Biochemist: A tryptophan stands out on one helix of this site, with leucines nearby and several acidic residues on the neighbouring strands and loops. The target is a Gyd domain protein from Halococcus, and the design is a helical minibinder of 63 residues.

The target sequence is MQTWLSLVEADGAEFQDLQELASLWGDINLEVEELDAEMIDTYALLGRFDFLLVFEAPDRDTVFELSLAAERHGLDMTTMEGVPIEHFGHLIDE

The starting binder is SEKNKRLEVQFFAMFLIPFLRRRGVSEEELIKIGEYIDRIAKGDDDKAIKVAQEMLEEVFKSQ

The predicted pose of the binder on its target:
Amino acid sequence: MQTWLSLVEADGAEFQDLQELASLWGDINLEVEELDAEMIDTYALLGRFDFLLVFEAPDRDTVFELSLAAERHGLDMTTMEGVPIEHFGHLIDE
Amino acid sequence: SEKNKRLEVQFFAMFLIPFLRRRGVSEEELIKIGEYIDRIAKGDDDKAIKVAQEMLEEVFKSQ
């Protein structure tokens, strides 16, 4: 499992009624049902980006599928792999 | 499947929270909605689902 960080813009996510939210919920269930990913932490942000996500996923294919699911429904995810600084403990005197 | 249910609920919240914020939902109300979403993610809590649905209906009604 690798750590990933994503800056999320949610400006494209707009809903007219509760039925559209229920439809989104159903779509999310189907689209992420089999993905081996785990949200570790989520930070709400002010300004251009709406969230910073910290999540674990085993590979780039899983991250790509999450990003596609987000984009289908109006979220823009800018995602990068994060390596904890303690991972370099031998090189960076802890 | 609790892990997958948490992912689904948290991923859904990424769409919901910014939408609610743009519609003027207060920080206090957003925190309450988040608490109900978290309870739903942890299990079959029909009461929490019903309360969350009622809160969302009020948001749409006030627009």
């Amino acid at each position: 499992m690798q750590t990933w960080l994503s800056l999320v813009e949610a400006d494209g996510a707009e809903f007219q009624d509760l039925q559209e939210l229920a439809s989104l919920w159903g779509d999310i269930n189907l689209e992420v049902e089999e993905l081996d990913a785990e949200m570790i932490d989520t930070y709400a942000l002010l300004g251009r980006f709406d969230f910073l996500l910290v999540f674990e996923a085993p590979d780039r294919d899983t991250v790509f599928e999450l990003s596609l699911a987000a984009e289908r429904h109006g979220l823009d995810m800018t995602t990068m792999e994060g390596v904890p600084i303690e991972h370099f403990g031998h090189l960076i005197d802890e | 499947s609790e892990k997958n249910k948490r992912l689904e609920v948290q991923f859904f919240a990424m769409f919901l929270i910014p939408f609610l914020r743009r519609r003027g939902v207060s920080e206090e109300e957003l925190i309450k909605i988040g608490e109900y979403i978290d309870r739903i993610a942890k299990g079959d809590d029909d009461k929490a689902i019903k309360v969350a649905q009622e809160m969302l209906e009020e948001v749409f009604k006030s627009q």

Structural biologist: Every structure and every change in binding we discuss is computed, and none is measured.

Biochemist: The first candidate is Arg23Glu, in the binder's first helix. What does that arginine touch, and what does reversing its charge do?

Structural biologist: The starting design has no reliable placement on the target, so I can't assign contacts. The candidate ranks lower. It has no reliable placement either, which leaves the loss unexplained, and the starting design stays.

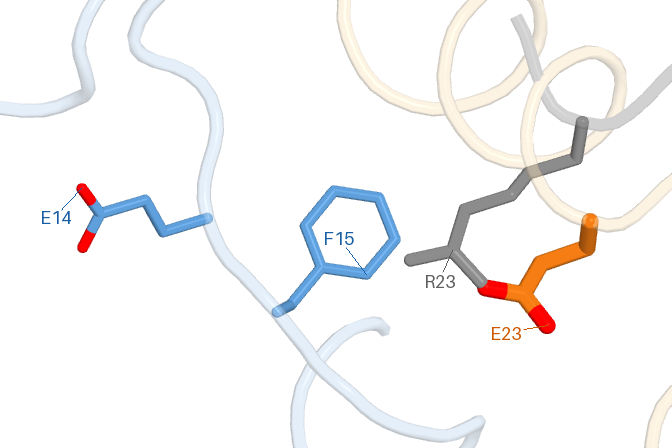
Arg23Glu, with the old side chain in gray, the new one in orange, and target Glu14 and Phe15 in blue. Each close-up shows one of several predicted models, with close polar atoms joined by dashes; a bond that most other predictions lack is treated as absent in the text.

Biochemist: What about Pro18Arg, in the same helix?

Structural biologist: The proline's contacts are equally uncertain. This replacement brings a large predicted gain and becomes the best design so far. The binder now has a defined position, with Arg18 forming salt bridges to target Asp11 and Asp50, hydrogen bonding to the backbone of target Ala10, and lying against target Phe51. Arginine probably suits these acidic loops, and removing proline may also steady the helix.

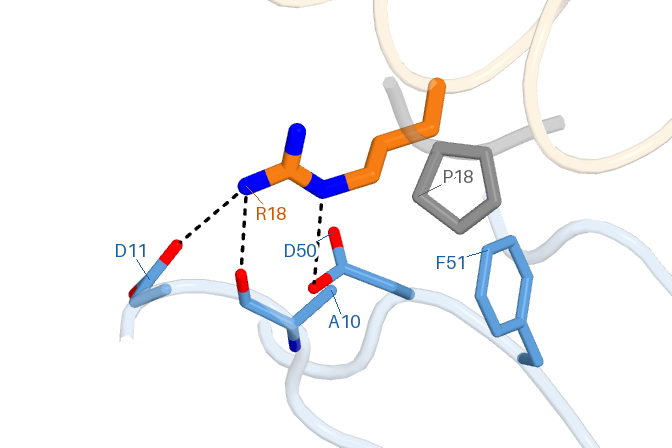
Pro18Arg with target Ala10, Asp11, Asp50 and Phe51.

Biochemist: With Arg18 carried forward, how does Asp45Leu fare in the binder's third helix?

Structural biologist: The aspartate has no consistent partner on the target. The candidate ranks about level and isn't kept. Leucine finds no partner either, which may be why it matters so little.

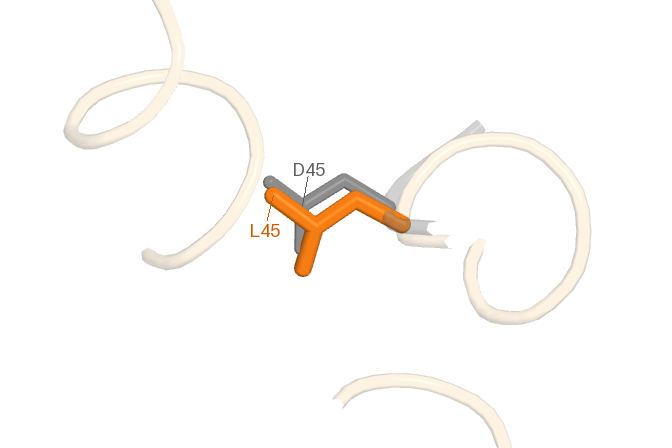
Asp45Leu, with no target residue near enough to draw.

Biochemist: And Asn4Gly together with Phe11Leu?

Structural biologist: Both are in the first helix, where Asn4 hydrogen bonds to target Asn29, and Phe11 rests on target Leu21, Leu24 and Trp25. The pair is predicted to bind far worse, and the binder's placement becomes uncertain. Glycine may loosen the helix, and leucine may cover that hydrophobic patch poorly, but I can't separate their effects.

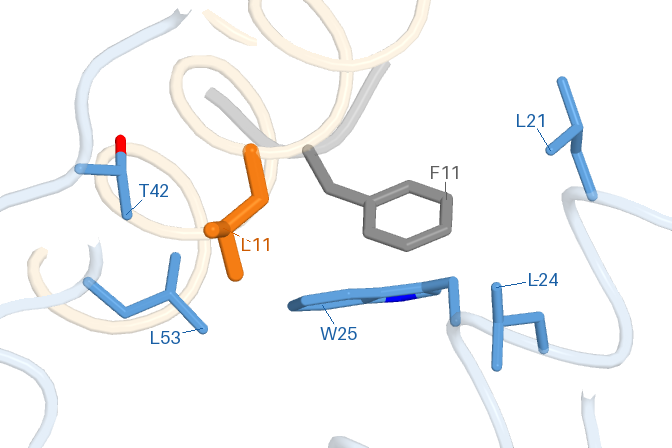
Phe11Leu, laid onto the earlier design's pose, with target Leu21, Leu24 and Trp25.

Biochemist: Arg23Lys keeps the positive charge. What happens?

Structural biologist: Binder Arg23 makes no lasting contact with the target. Lysine comes out far behind in the prediction, with no dependable binding position. The contacts don't explain this result.

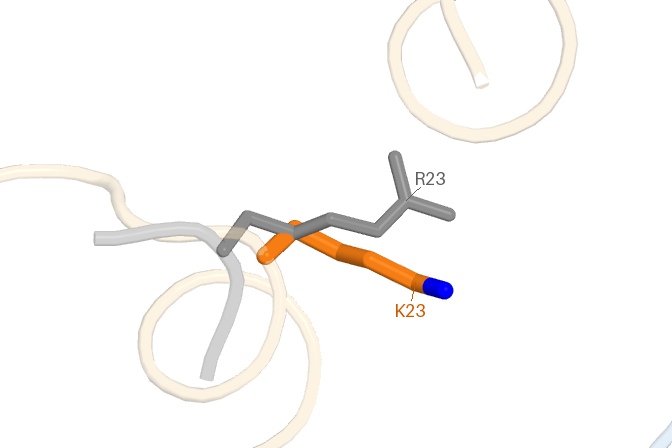
Arg23Lys, laid onto the earlier design's pose, with no target residue near enough to draw.

Biochemist: How about Glu8Gln with Phe60Leu?

Structural biologist: Glu8, in the binder's first helix, leans on target Trp25. Phe60, in the third, covers the target's loop residues Phe15, Gln16 and Asp17, plus its Leu18 and Leu21. This candidate ranks much lower and can't be placed reliably. Losing the ring's broad coverage is a plausible cause, though either replacement could contribute.

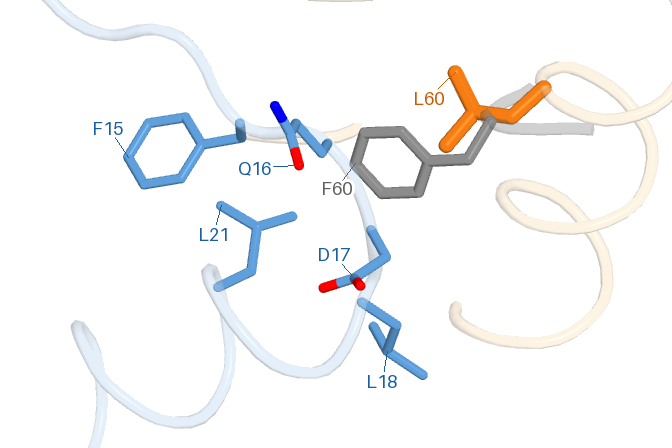
Phe60Leu, laid onto the earlier design's pose, with target Phe15, Gln16, Asp17, Leu18 and Leu21.

Biochemist: What of Glu8Val with Arg21Asn, both in the first helix?

Structural biologist: Glu8 touches target Trp25, while Arg21 lies along target Leu46 and Gly47 and hydrogen bonds to that glycine's backbone. The predicted loss is large, and no clear arrangement remains. Asparagine may be too short to reach the loop, and valine is less comfortable in helices, but neither is tested alone.

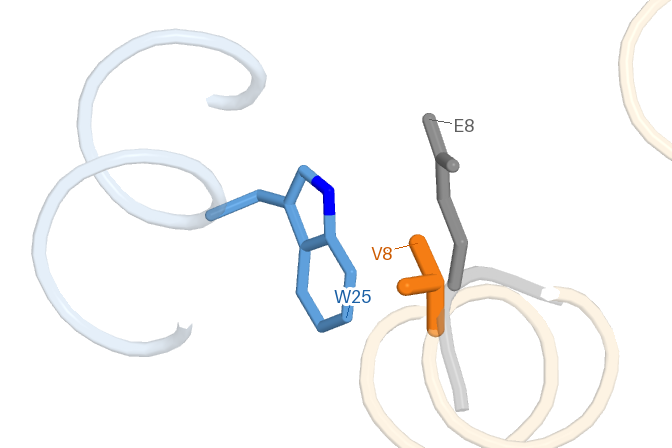
Glu8Val, laid onto the earlier design's pose, with target Trp25.

Biochemist: Phe11Tyr adds a hydroxyl to the ring that meets target Leu21, Leu24 and Trp25. How does it rank?

Structural biologist: Far lower, and the binder loses its defined position. I infer that this hydrophobic patch has trouble accommodating the extra length or a buried polar group.

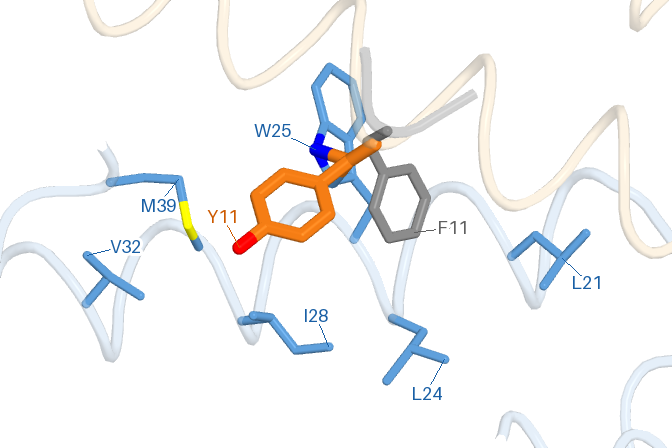
Phe11Tyr with target Leu21, Leu24, Trp25, Ile28, Val32 and Met39.

Biochemist: And Gln53Met, in the binder's third helix?

Structural biologist: The glutamine sits against target Leu18. Methionine is predicted to impair binding severely, leaving no trustworthy placement. A hydrophobic side chain beside leucine looks reasonable, so that contact offers no explanation.

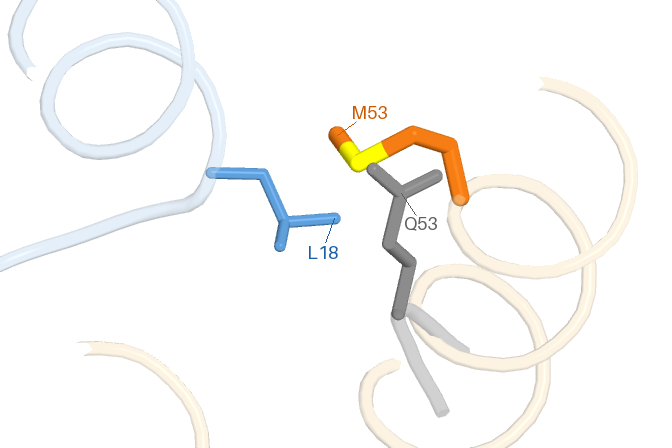
Gln53Met with target Leu18.

Biochemist: What does Met14Ala do?

Structural biologist: Met14 reaches from the binder's first helix to target Ala44, Phe51 and Leu53. Alanine is predicted to bind better, so it joins Arg18 in the best design so far. It still touches Ala44 and Phe51, but not Leu53. Binder Arg6 gains a hydrogen bond to the backbone of target Ile40 and a salt bridge to target Asp41, while binder Gln10 trades a hydrogen bond with target Thr42 for one with Asp41. The smaller side chain probably lets the helix settle against that strand.

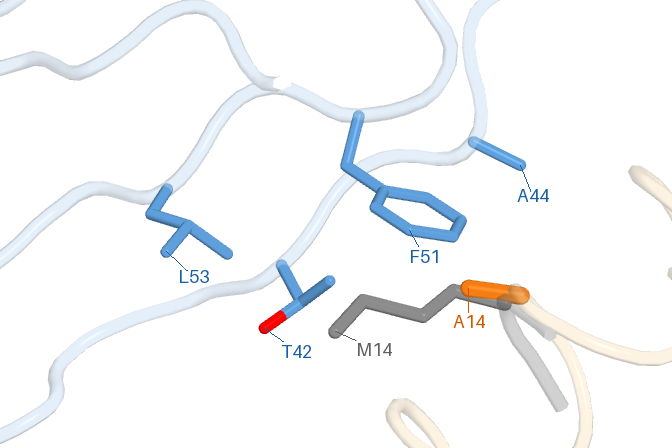
Met14Ala with target Thr42, Ala44, Phe51 and Leu53.

Biochemist: On that background, what about Phe11Ile?

Structural biologist: Binder Phe11 now contacts target Leu21, Leu24, Trp25 and Ile28. Isoleucine gives a large predicted loss. It reaches only Trp25, and elsewhere the binder loses Arg6's salt bridge and some packing by its Phe15 and Phe60. Taken with the tyrosine and leucine candidates, this suggests a need for a flat, wholly nonpolar ring.

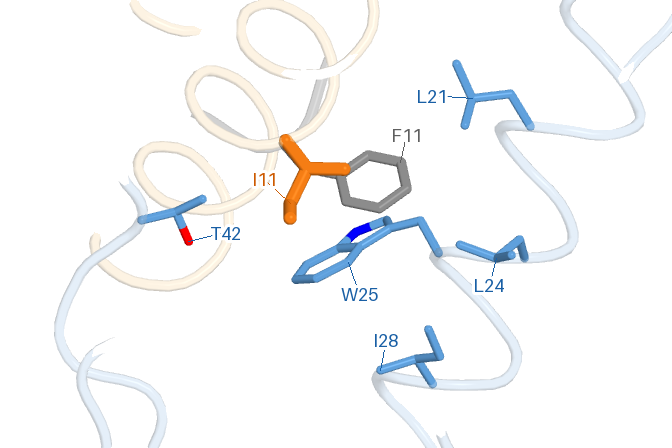
Phe11Ile with target Leu21, Leu24, Trp25 and Ile28.

Biochemist: How does Gln10Ile fare?

Structural biologist: This first-helix glutamine hydrogen bonds to target Asp41 and the backbone of target Thr42. The candidate comes out behind in the prediction. Isoleucine touches Thr42 but can't make those bonds. Binder Arg6 also loses its links to target Ile40 and Asp41, and binder Lys3 its packing against target Glu38. This strand seems to prefer polar partners.

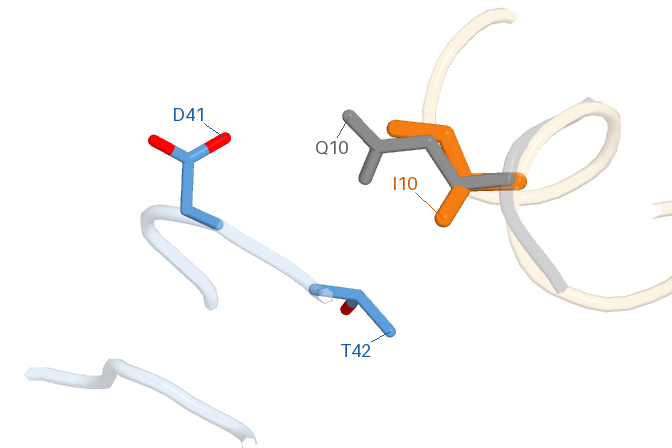
Gln10Ile with target Asp41 and Thr42.

Biochemist: What happens with Phe12Tyr and Leu30Ile together?

Structural biologist: Phe12, in the binder's first helix, contacts target Leu18, Leu21 and Ala22. Leu30, in the second, contacts target Leu46. The pair ranks higher, and both enter the best design so far. Tyr12 retains only Leu18, and Ile30 just grazes Leu46. These sparser contacts don't account for the gain, and I can't credit either replacement alone.

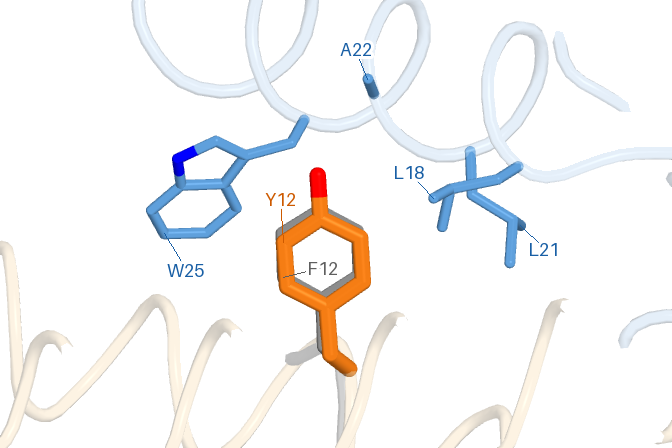
Phe12Tyr with target Leu18, Leu21, Ala22 and Trp25.

Biochemist: And Phe60Asn?

Structural biologist: The binder's ring still spans target Phe15 through Leu18, along with Leu21. With asparagine, the design is predicted to bind much worse. The new side chain only brushes target Gln16 and Asp17. Binder Leu56 loses target Leu18, although binder Gln10 gains packing against target Thr42. A short amide probably can't cover what the ring does.

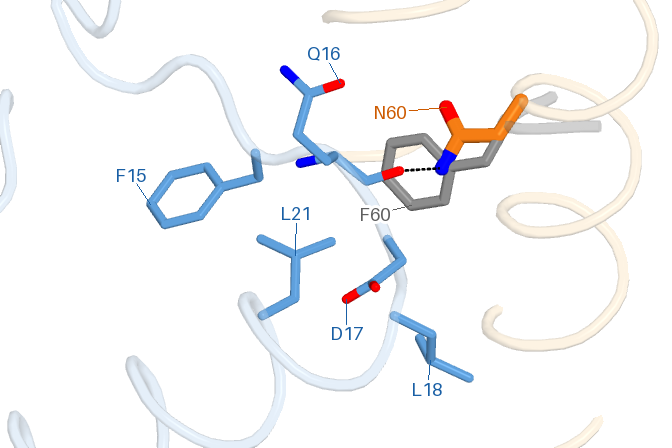
Phe60Asn with target Phe15, Gln16, Asp17, Leu18 and Leu21.

Biochemist: Ala14Trp puts a large ring where alanine meets target Ala44 and Phe51. What follows?

Structural biologist: It ranks far lower. Tryptophan keeps those partners, adds target Thr42 and Leu53, and hydrogen bonds to Thr42. Binder Gln10 and Arg21 gain hydrogen bonds too. However, binder Lys3 stops packing against target Glu38, and binder Arg22 loses its salt bridge to target Asp50. Bulk in the middle may disturb both ends of the helix, which fits alanine also outranking methionine.

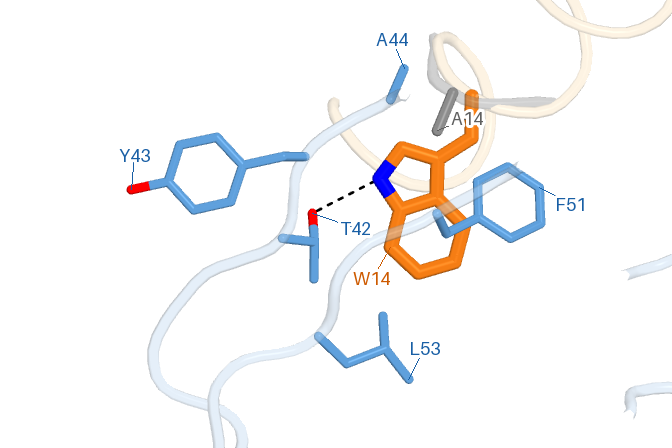
Ala14Trp with target Thr42, Tyr43, Ala44, Phe51 and Leu53.

Biochemist: What about Glu27Arg, in the binder's second helix?

Structural biologist: The glutamate only skims target Leu46. Predicted binding is essentially unchanged, so Glu27 stays. Arginine is just as peripheral. Binder Arg21 gains a hydrogen bond to the backbone of target Leu45 and a salt bridge to target Asp50, with no evident benefit.

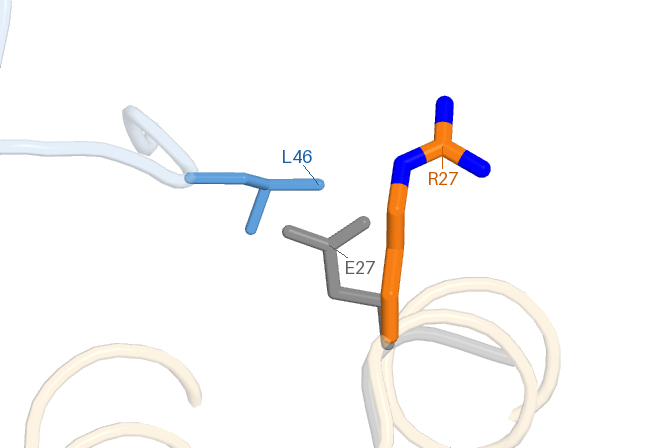
Glu27Arg with target Leu46.

Biochemist: How do Ile17Tyr and Leu56Met do as a pair?

Structural biologist: Ile17, in the binder's first helix, touches target Ala44, and Leu56, in the third, touches target Leu18 and Leu21. The candidate falls far behind in the prediction. Both new residues keep those partners, and some packing appears elsewhere, but binder Lys3 and Arg6 lose their hydrogen bonds to the backbone of target Met39 and Ile40. The binder may shift against the strand, through either replacement or both.

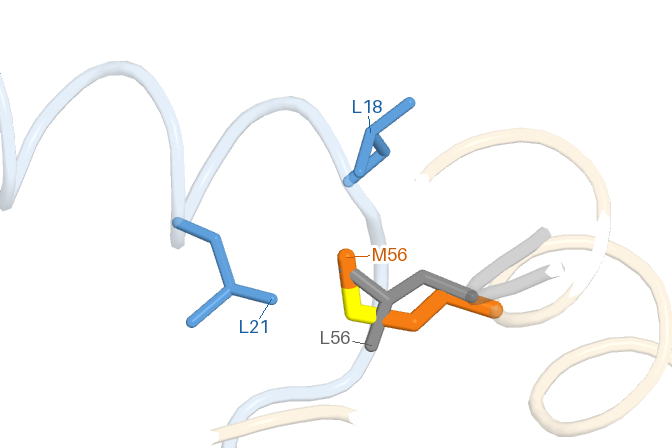
Leu56Met with target Leu18 and Leu21.

Biochemist: And Phe60Gln, at the ring covering target Phe15 through Leu18 and Leu21?

Structural biologist: That is a large predicted loss. Glutamine touches target Asp17 and hydrogen bonds to the backbone of target Leu18, while binder Leu7 and Leu56 lose target Trp25 and Leu18, respectively. The new bond apparently can't make up for broad nonpolar packing.

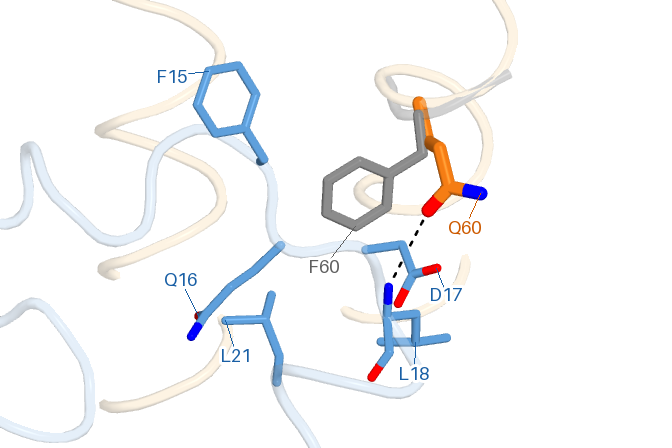
Phe60Gln with target Phe15, Gln16, Asp17, Leu18 and Leu21.

Biochemist: Which design ranks highest overall?

Structural biologist: The one carrying Pro18Arg, Met14Ala, Phe12Tyr and Leu30Ile. It is predicted to bind far better than the start, and its interface is modelled with confidence.

Its sequence is SEKNKRLEVQFYAAFLIRFLRRRGVSEEEIIKIGEYIDRIAKGDDDKAIKVAQEMLEEVFKSQ

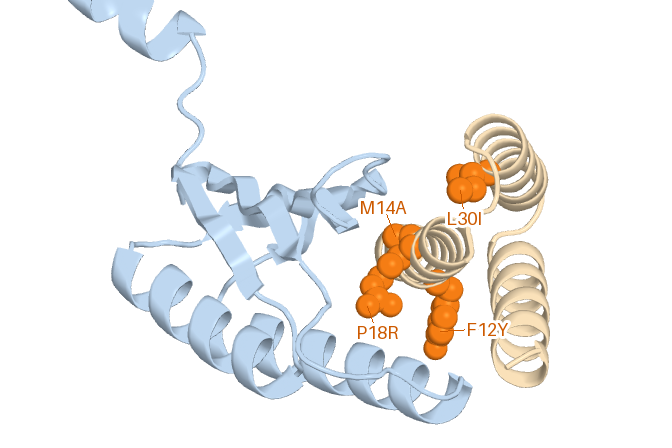
The final complex, with the target in pale blue, the binder in pale orange, and side chains that differ from the start as orange spheres.

Biochemist: So what does this target want from a binder?

Structural biologist: The predictions favor a first helix that matches each part of the site. For the acidic loops, that means arginine at binder position 18, joined by Arg22, facing target Asp11 and Asp50. Along the strand from target Glu38 to Thr42, it means polar partners such as binder Lys3, Arg6 and Gln10. Between those regions, position 14 does best with a small side chain, alanine.

For the hydrophobic surface, they favor phenylalanine at binder position 11, against target Leu21, Leu24 and Trp25, and another at position 60 in the third helix, across target Phe15 through Leu18. Binder Tyr12 and Ile30 are supported only as a pair, and Arg23 and Gln53 are worth keeping for reasons the contacts don't reveal. In the binder, the predictions argue against proline at 18, bulk at 14, isoleucine at 10, tyrosine or isoleucine at 11, and polar amides at 60.